Shaping a nanobody against dynein axonemal light chain 1

The starting design was a 119-residue nanobody that lay with its CDR3 along a strand of the target, dynein axonemal light chain 1 from Pancrustacea. All structures and binding changes here came from computer predictions, not from measurements.

Target sequence: MARSTSIKEALKRWQEEHDGRDPVEAADIQLQFRWPPIEKMDGTLGTLVNCQKLSLSSNMIEKIAGLNGMKNLRILALGRNYIKSLSGIEVVGETLEELWISYNLIDKLKGVESLR

Starting nanobody sequence: EVQLVESGGGVVQPGGSLRLSCAASGSTIRDALMAWYRQAPGKQRELVALILSDGSTDSADSVKGRFTISRVNAKDTVYLQMNSLRPEDTALYYCYMMKYGGGIIRFYWGQGTLVTVSS

In silico complex, binder last:
Amino acid sequence: MARSTSIKEALKRWQEEHDGRDPVEAADIQLQFRWPPIEKMDGTLGTLVNCQKLSLSSNMIEKIAGLNGMKNLRILALGRNYIKSLSGIEVVGETLEELWISYNLIDKLKGVESLR
Amino acid sequence: EVQLVESGGGVVQPGGSLRLSCAASGSTIRDALMAWYRQAPGKQRELVALILSDGSTDSADSVKGRFTISRVNAKDTVYLQMNSLRPEDTALYYCYMMKYGGGIIRFYWGQGTLVTVSS
């Protein structure tokens, strides 16, 4: 059994659940509560050029990464993960309007440093 | 609806000064991170200066000693004092606010005010 679900596998399952729909064309992609949990955000996310809303809530993600290429992202939901820092968010800073970050490890000033 | 409205841009000679203002409406700024970004033609938007809710500041190396960010929470306004302006400071300057509440970080951008430094 795999110990975690990769972004590629999660998108493959998403496609199967959506009648073969291409994730690259989707504006809203929900990948919360995957089993096994997603542990890493990787560059596969950057292929989602039309995605405006992405949920990865309720997984086991520790680091924000892989967002380069998501040129339309407005809402990113990362609630209930293990994220310690906002580092990695800056690549979507021109389009991002909301970051849902409840129940993570970020209530410290580490998040502000990613704006530099 | 939250809005950030910049003002104070214009045309100025090298070595001159300008003061940019950013007024927030629909939100207070007291608990928010405020910043100025700029974007020159053909370039990526870059951070110029930021000011935290506690008043502490930081700025890009390229503007240190010349630009000063400040805030007046009672007016919900942030300022950028720009001194010793150079042609490379020519850009569209954007006000930015980052505000946390209820588990959500919200990001707001102004429309921009143009600063042109030329002789």

Residues were numbered sequentially along each chain, without an antibody numbering scheme.

In CDR3, binder G103, I105 and F107 paired backbone to backbone with the target between E97 and S102. Binder I105 rested against target L86, L99 and I101, and binder F107 against target L96, E97 and L99. Binder I104 lay on target E98 and W100, while binder R106 formed a salt bridge with that E98. Elsewhere, binder L33, Y96 and M98 gathered around target L115, binder D58 paired with target R116, and framework W109 hydrogen-bonded to the backbone of target G93. Every mutation was made in the binder and judged against the working design, the best one so far.

Assuming the binder acquired L33F in CDR1 and F107K in CDR3, the complex was predicted to be far less stable. No reliable pose emerged, so the new contacts were unknown. Lysine probably made a poor substitute for a ring lying on target L96 and L99, though the added bulk beside target L115 could also have mattered.

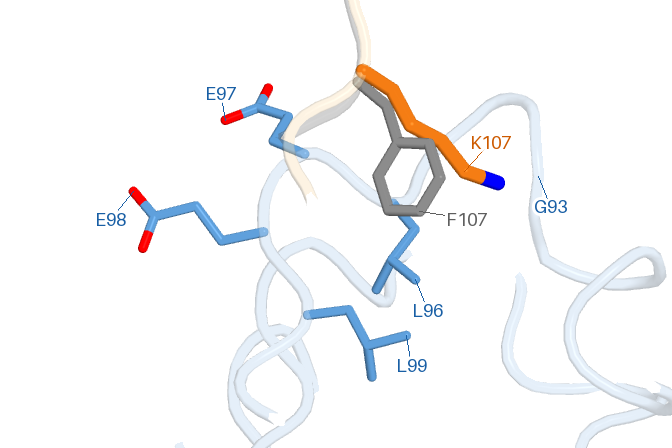
F107K near target L96, E97 and L99, with the old side chain gray, the new one orange and target residues blue. Only one of the repeated predictions is pictured each time, with dashes for its possible hydrogen bonds; the text goes by what most predictions agree on, which may be fewer bonds.

Bearing I104L and F107T, the binder was expected to bind much less strongly. It could not be placed with confidence. Leucine reshaped the side chain that had met target E98 and W100, and threonine was likely too short and polar to cover the target leucines as phenylalanine had.

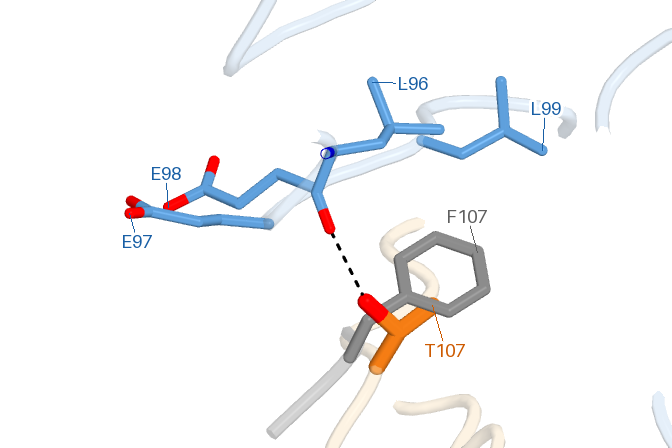
F107T beside target L96, E97, E98 and L99.

Under I105Y and F107S, predicted affinity went down sharply. The binding geometry was again uncertain. Both mutations put hydroxyl groups where hydrocarbon had met target L99 and its neighbors, and burying a hydroxyl without a hydrogen-bond partner is generally costly.

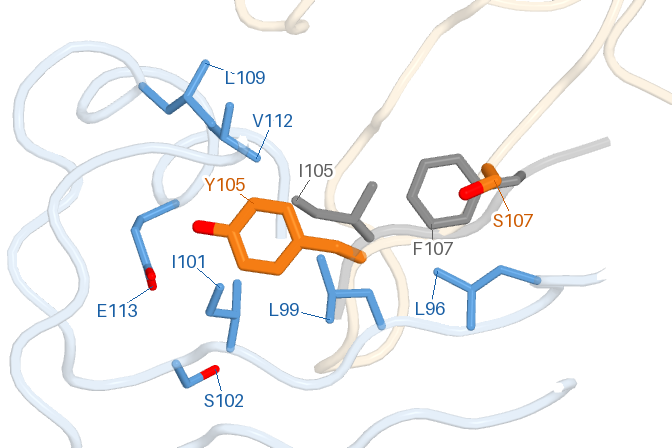
I105Y and F107S with target L96, L99, I101 and V112.

The L33T and G103S mutant was predicted to bind far less avidly than the working design. No dependable arrangement was found. Threonine offered less nonpolar surface to target L115, and serine may have strained the backbone where glycine had bonded to target I101 and S102. The two effects could not be separated.

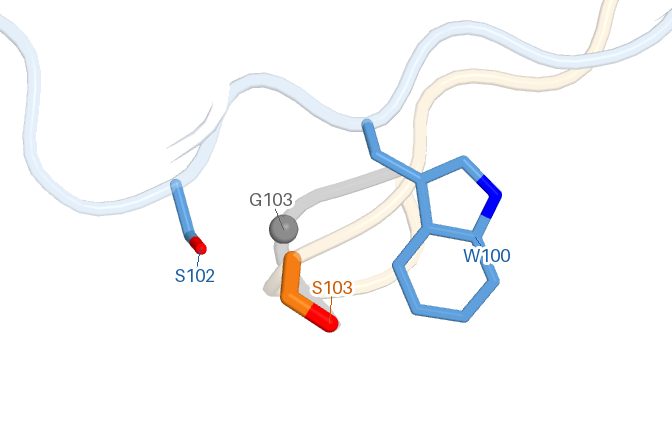
G103S next to target W100 and S102.

When D58T in CDR2 and I105N were evaluated together, the computed effect on binding was strongly unfavorable. The model settled on no clear complex. Threonine removed the charge that had paired with target R116, and asparagine brought a polar amide to the position facing target L86, L99 and I101. Either could plausibly have done the damage.

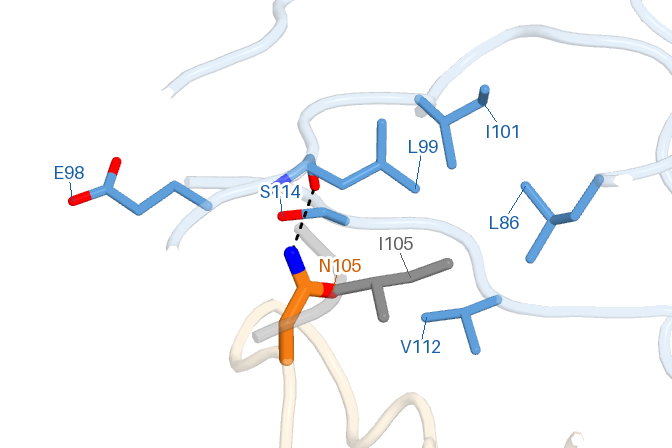
I105N among target L86, L99, I101 and V112.

With I104L and F107Y, the modelled complex was much less stable. Both mutations looked conservative, yet the pose became unreliable. The target leucines may have rejected even an added hydroxyl on the ring, but I104L had now appeared in two heavy losses and remained an equal suspect.

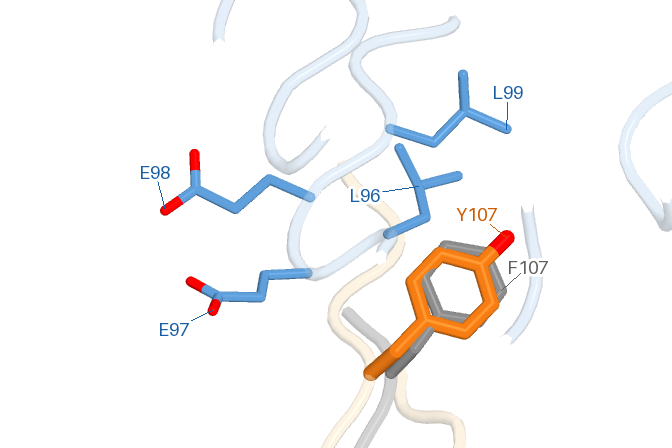
F107Y beside target L96, E97, E98 and L99.

Bearing G103M and I104V, the binder was predicted to bind less strongly. Valine still met target E98 and W100, and binder L52 gained a contact with target V112. Methionine leaned on target W100 and S102, but glycine's backbone bonds to target I101 and S102 disappeared. The added packing apparently did not repay the lost backbone pairing.

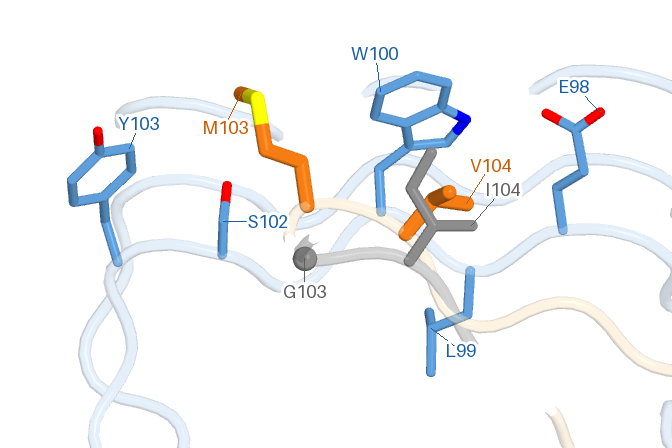
G103M and I104V with target E98, W100 and S102.

Under L33K and the CDR2 mutation L52N, computed affinity went up. Leucine 33 had simply rested on target L115, whereas lysine hydrogen-bonded to the backbone of target V112, E113 and L115 and lay against the first two. Target V112 to S114 was helical, and the exposed carbonyls at a helix end make good partners for a positive side chain. Binder N52 only grazed target E113, so lysine was the likelier contributor. Binder F107 also reached target E98. This became the working design.

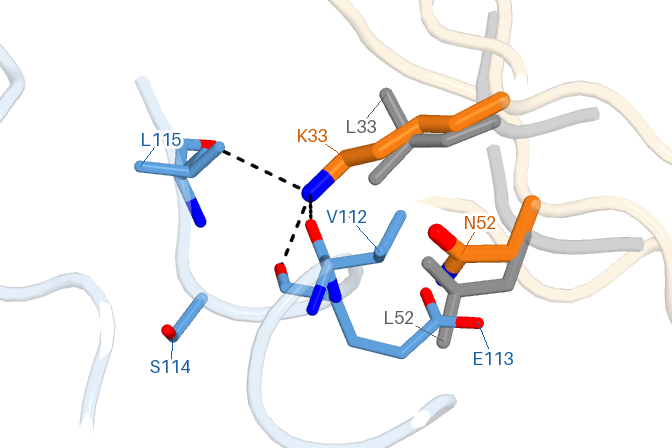
L33K and L52N near target V112, E113, S114 and L115.

The N52G and R106N mutant was expected to bind less avidly than the working design. Position 52 remained marginal, but asparagine 106 only brushed target E97 and E98, where arginine had both packed and formed a salt bridge with E98. Binder F107 lost its touch on E98 too. The shorter side chain probably left that glutamate poorly covered.

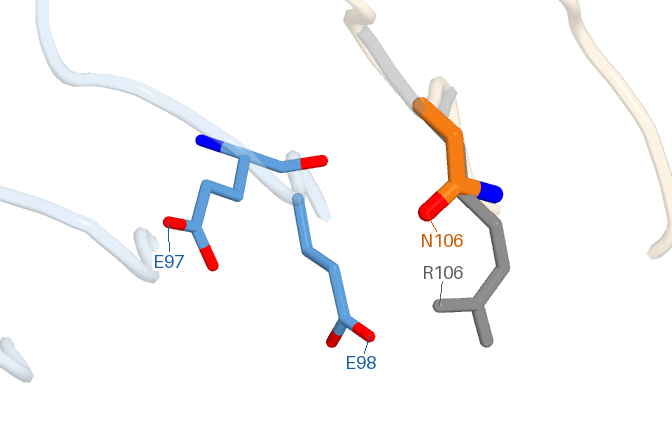
R106N facing target E97 and E98.

Evaluated as a set, the CDR3 mutations Y100I, I104A and I105V were predicted to be highly unfavorable. Position 100 traded target I101 and K108 for V112, and alanine 104 kept target W100 but lost E98. Valine 105 held its backbone bond to target L99 yet no longer filled the space by L86, L99 and I101. Binder G103 also lost its bond to target S102. Trimming these side chains seemed to have hollowed out the interface.

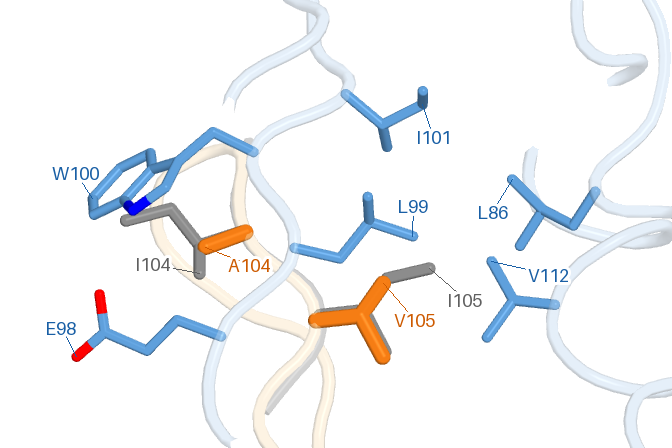
I105V and I104A with target L86, E98, L99, W100 and I101.

Assuming the binder acquired K33N, D58W and Y100W, the complex was expected to be less stable. Asparagine touched target V112 without making lysine's backbone bonds. Tryptophan 58 gave up the salt bridge to target R116 and found no lasting partner, while tryptophan 100 kept target I101 but lost K108. Bulk apparently could not stand in for the missing polar interactions.

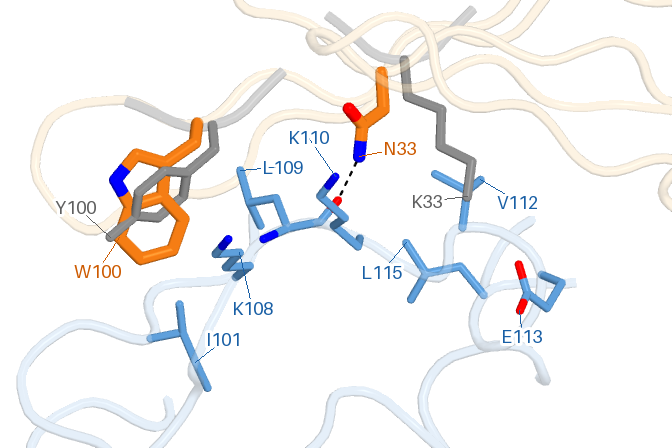
K33N and Y100W near target I101, K108, V112, E113 and L115.

Bearing N52L and S53A in CDR2 and M98R in CDR3, the binder was predicted to bind more strongly. Methionine had lain on target V112 and L115. Arginine kept the L115 contact and hydrogen-bonded to the backbone of target V112, L115 and R116, while binder K33 drew away from V112 toward R116. The restored leucine met target S114, alanine skimmed target E113, and binder Y100 gained a hydrogen bond to target D107 and a contact with V112. Arginine appeared to suit the carbonyls around the helix end, although its share of the gain was not isolated. All three mutations were carried forward.

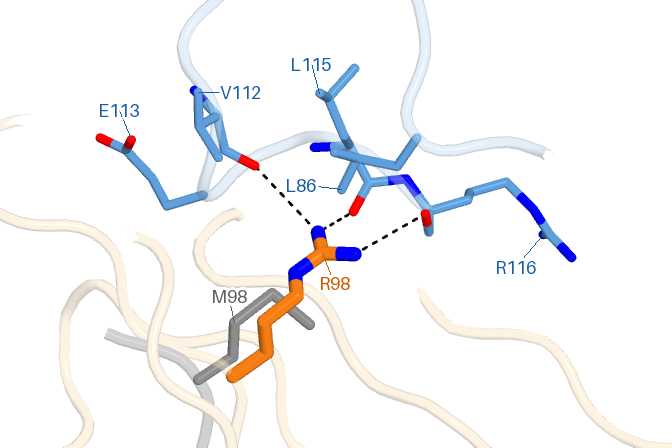
M98R with target L86, V112, E113, L115 and R116.

Under I105F and R106Y, modelled affinity rose. Phenylalanine kept isoleucine's backbone bond and its contacts with target L86, L99, I101 and V112, and extended to L115, suggesting that this pocket had room for a nonpolar ring. Tyrosine lay on target E98 without a salt bridge, so covering that glutamate may have mattered more than pairing with its charge. In CDR2, binder D54 gained a backbone bond to target E113 and binder L52 reached target L115, although the hydrogen bonds from binder R98 to target V112 and from binder Y100 to target D107 lapsed. This became the working design.

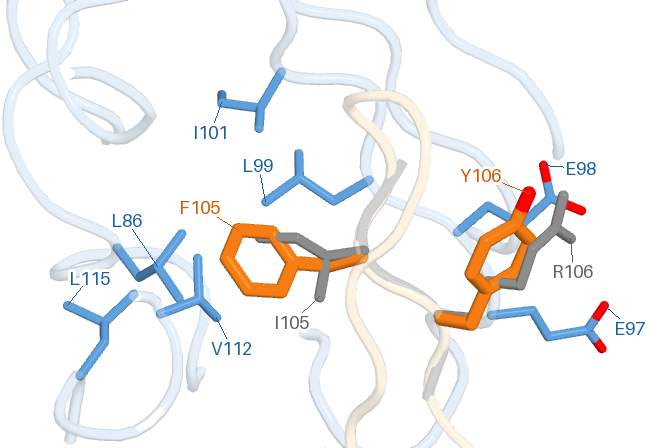
I105F and R106Y with target L86, E98, L99, I101, V112 and L115.

The Y100L and I104V mutant was predicted to bind less avidly than the working design. Leucine still met target V112, and valine still met target E98 and W100. The smaller side chains may have buried less surface, but the contacts did not explain the loss.

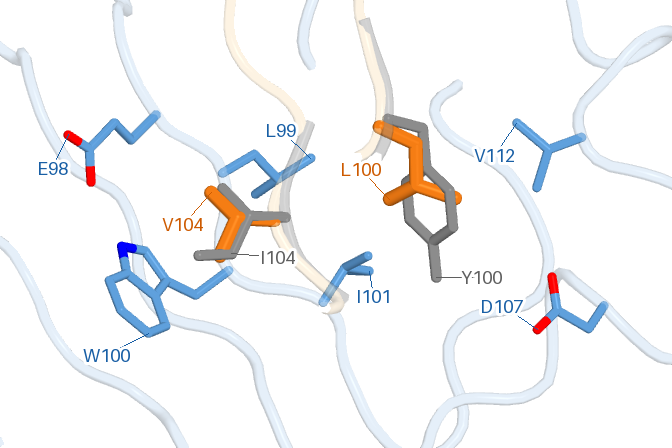
I104V and Y100L near target E98, W100 and V112.

For D54N with F107L, the computed verdict on binding was strongly unfavorable. Asparagine lost aspartate's backbone bond to target E113 and its packing on E113 and S114, and binder L52 slipped off target L115. Leucine 107 kept target L96 and E97 but fell short of E98 and L99. Both CDR2 and CDR3 thus loosened, suggesting that even a nonpolar replacement at 107 needed the reach of a ring.

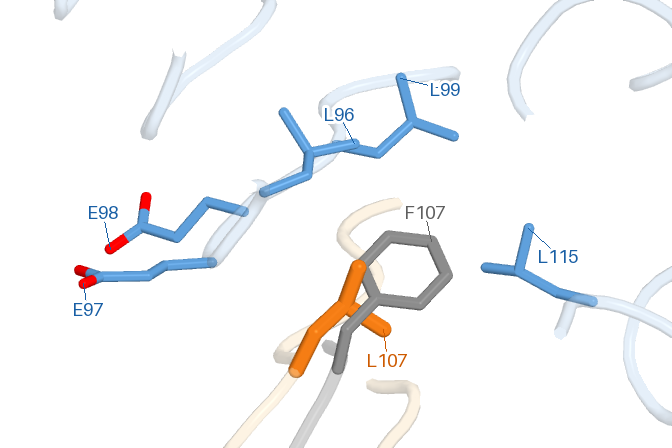
F107L beside target L96, E97, E98 and L99.

With R98D and Y106F, the predicted complex was far less stable. Phenylalanine stayed on target E98, much as tyrosine had. Aspartate, however, hardly reached target V112, losing arginine's contact with target L86 and its bonds to the backbone of L115 and R116. Binder L52 and A53 also came away from the target. A short carboxylate cannot donate hydrogen bonds to carbonyls, which made R98D the more probable cause.

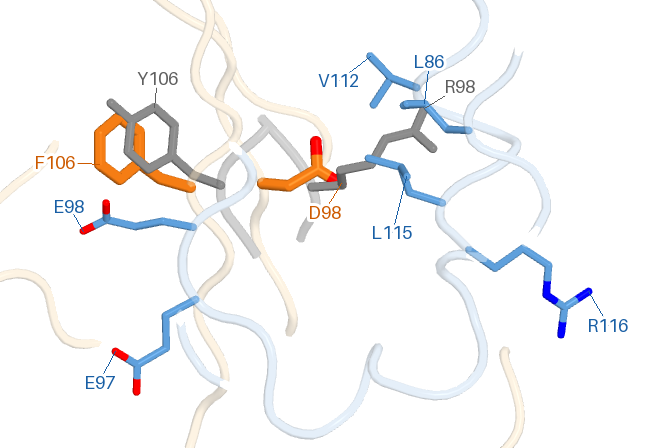
R98D and Y106F with target L86, E98, V112, L115 and R116.

Bearing K33L, R98M and F105I, all returns to starting residues, the binder was expected to bind much less strongly. Methionine rested on target L115 without arginine's backbone bonds, isoleucine lost target V112 and L115, and binder L52 and A53 again withdrew. Leucine 33 touched target V112, and binder Y37 and L47 found target L115 and R116, but these gains evidently fell short. Since lysine 33 had by then only grazed target R116, the loss more likely arose at 98 and 105.

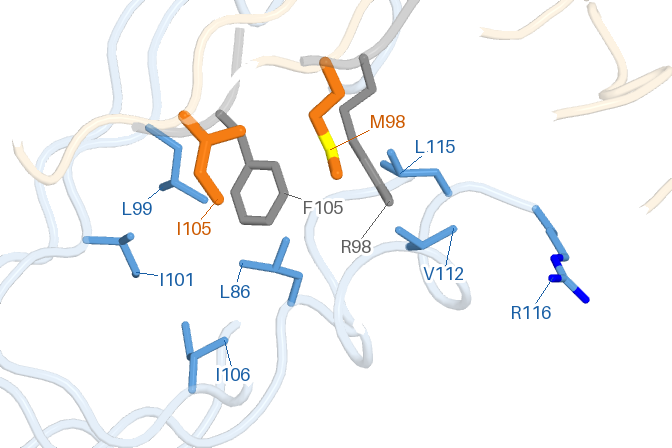
F105I and R98M among target L86, L99, I101, V112, L115 and R116.

The best design overall therefore carried L33K, S53A, M98R, I105F and R106Y. It was predicted to bind far better than the starting design, with a confidently modelled interface.

Final nanobody sequence: EVQLVESGGGVVQPGGSLRLSCAASGSTIRDAKMAWYRQAPGKQRELVALILADGSTDSADSVKGRFTISRVNAKDTVYLQMNSLRPEDTALYYCYMRKYGGGIFYFYWGQGTLVTVSS

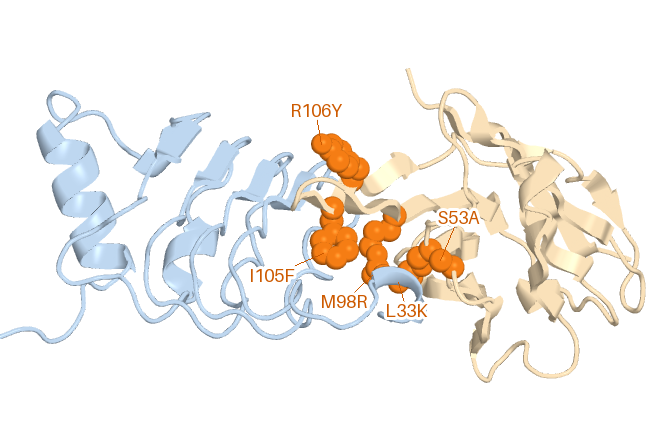
The final complex, with the target pale blue, the binder pale orange and side chains that differ from the start as orange spheres.

Taken together, the predictions favored a CDR3 paired backbone to backbone with target E97 to S102, with glycine at binder position 103 and phenylalanines at 105 and 107 covering the nonpolar surface of target L86, L96, L99, I101, V112 and L115. On the other face of that stretch, they favored isoleucine at binder 104 against target W100 and a large side chain at 106, such as tyrosine, over target E98. Tyrosine was also preferred at binder 100.

Around the target's helix end, the predictions favored a long, positive hydrogen-bond donor, supplied first by binder K33 and later by R98. They also favored binder L52, A53 and D54 against target E113 to R116, and binder D58 opposite target R116. They disfavored small or polar residues at binder 105 and 107, a side chain at 103, and an acid at 98. Because mutations always came in groups, each preference remained an inference.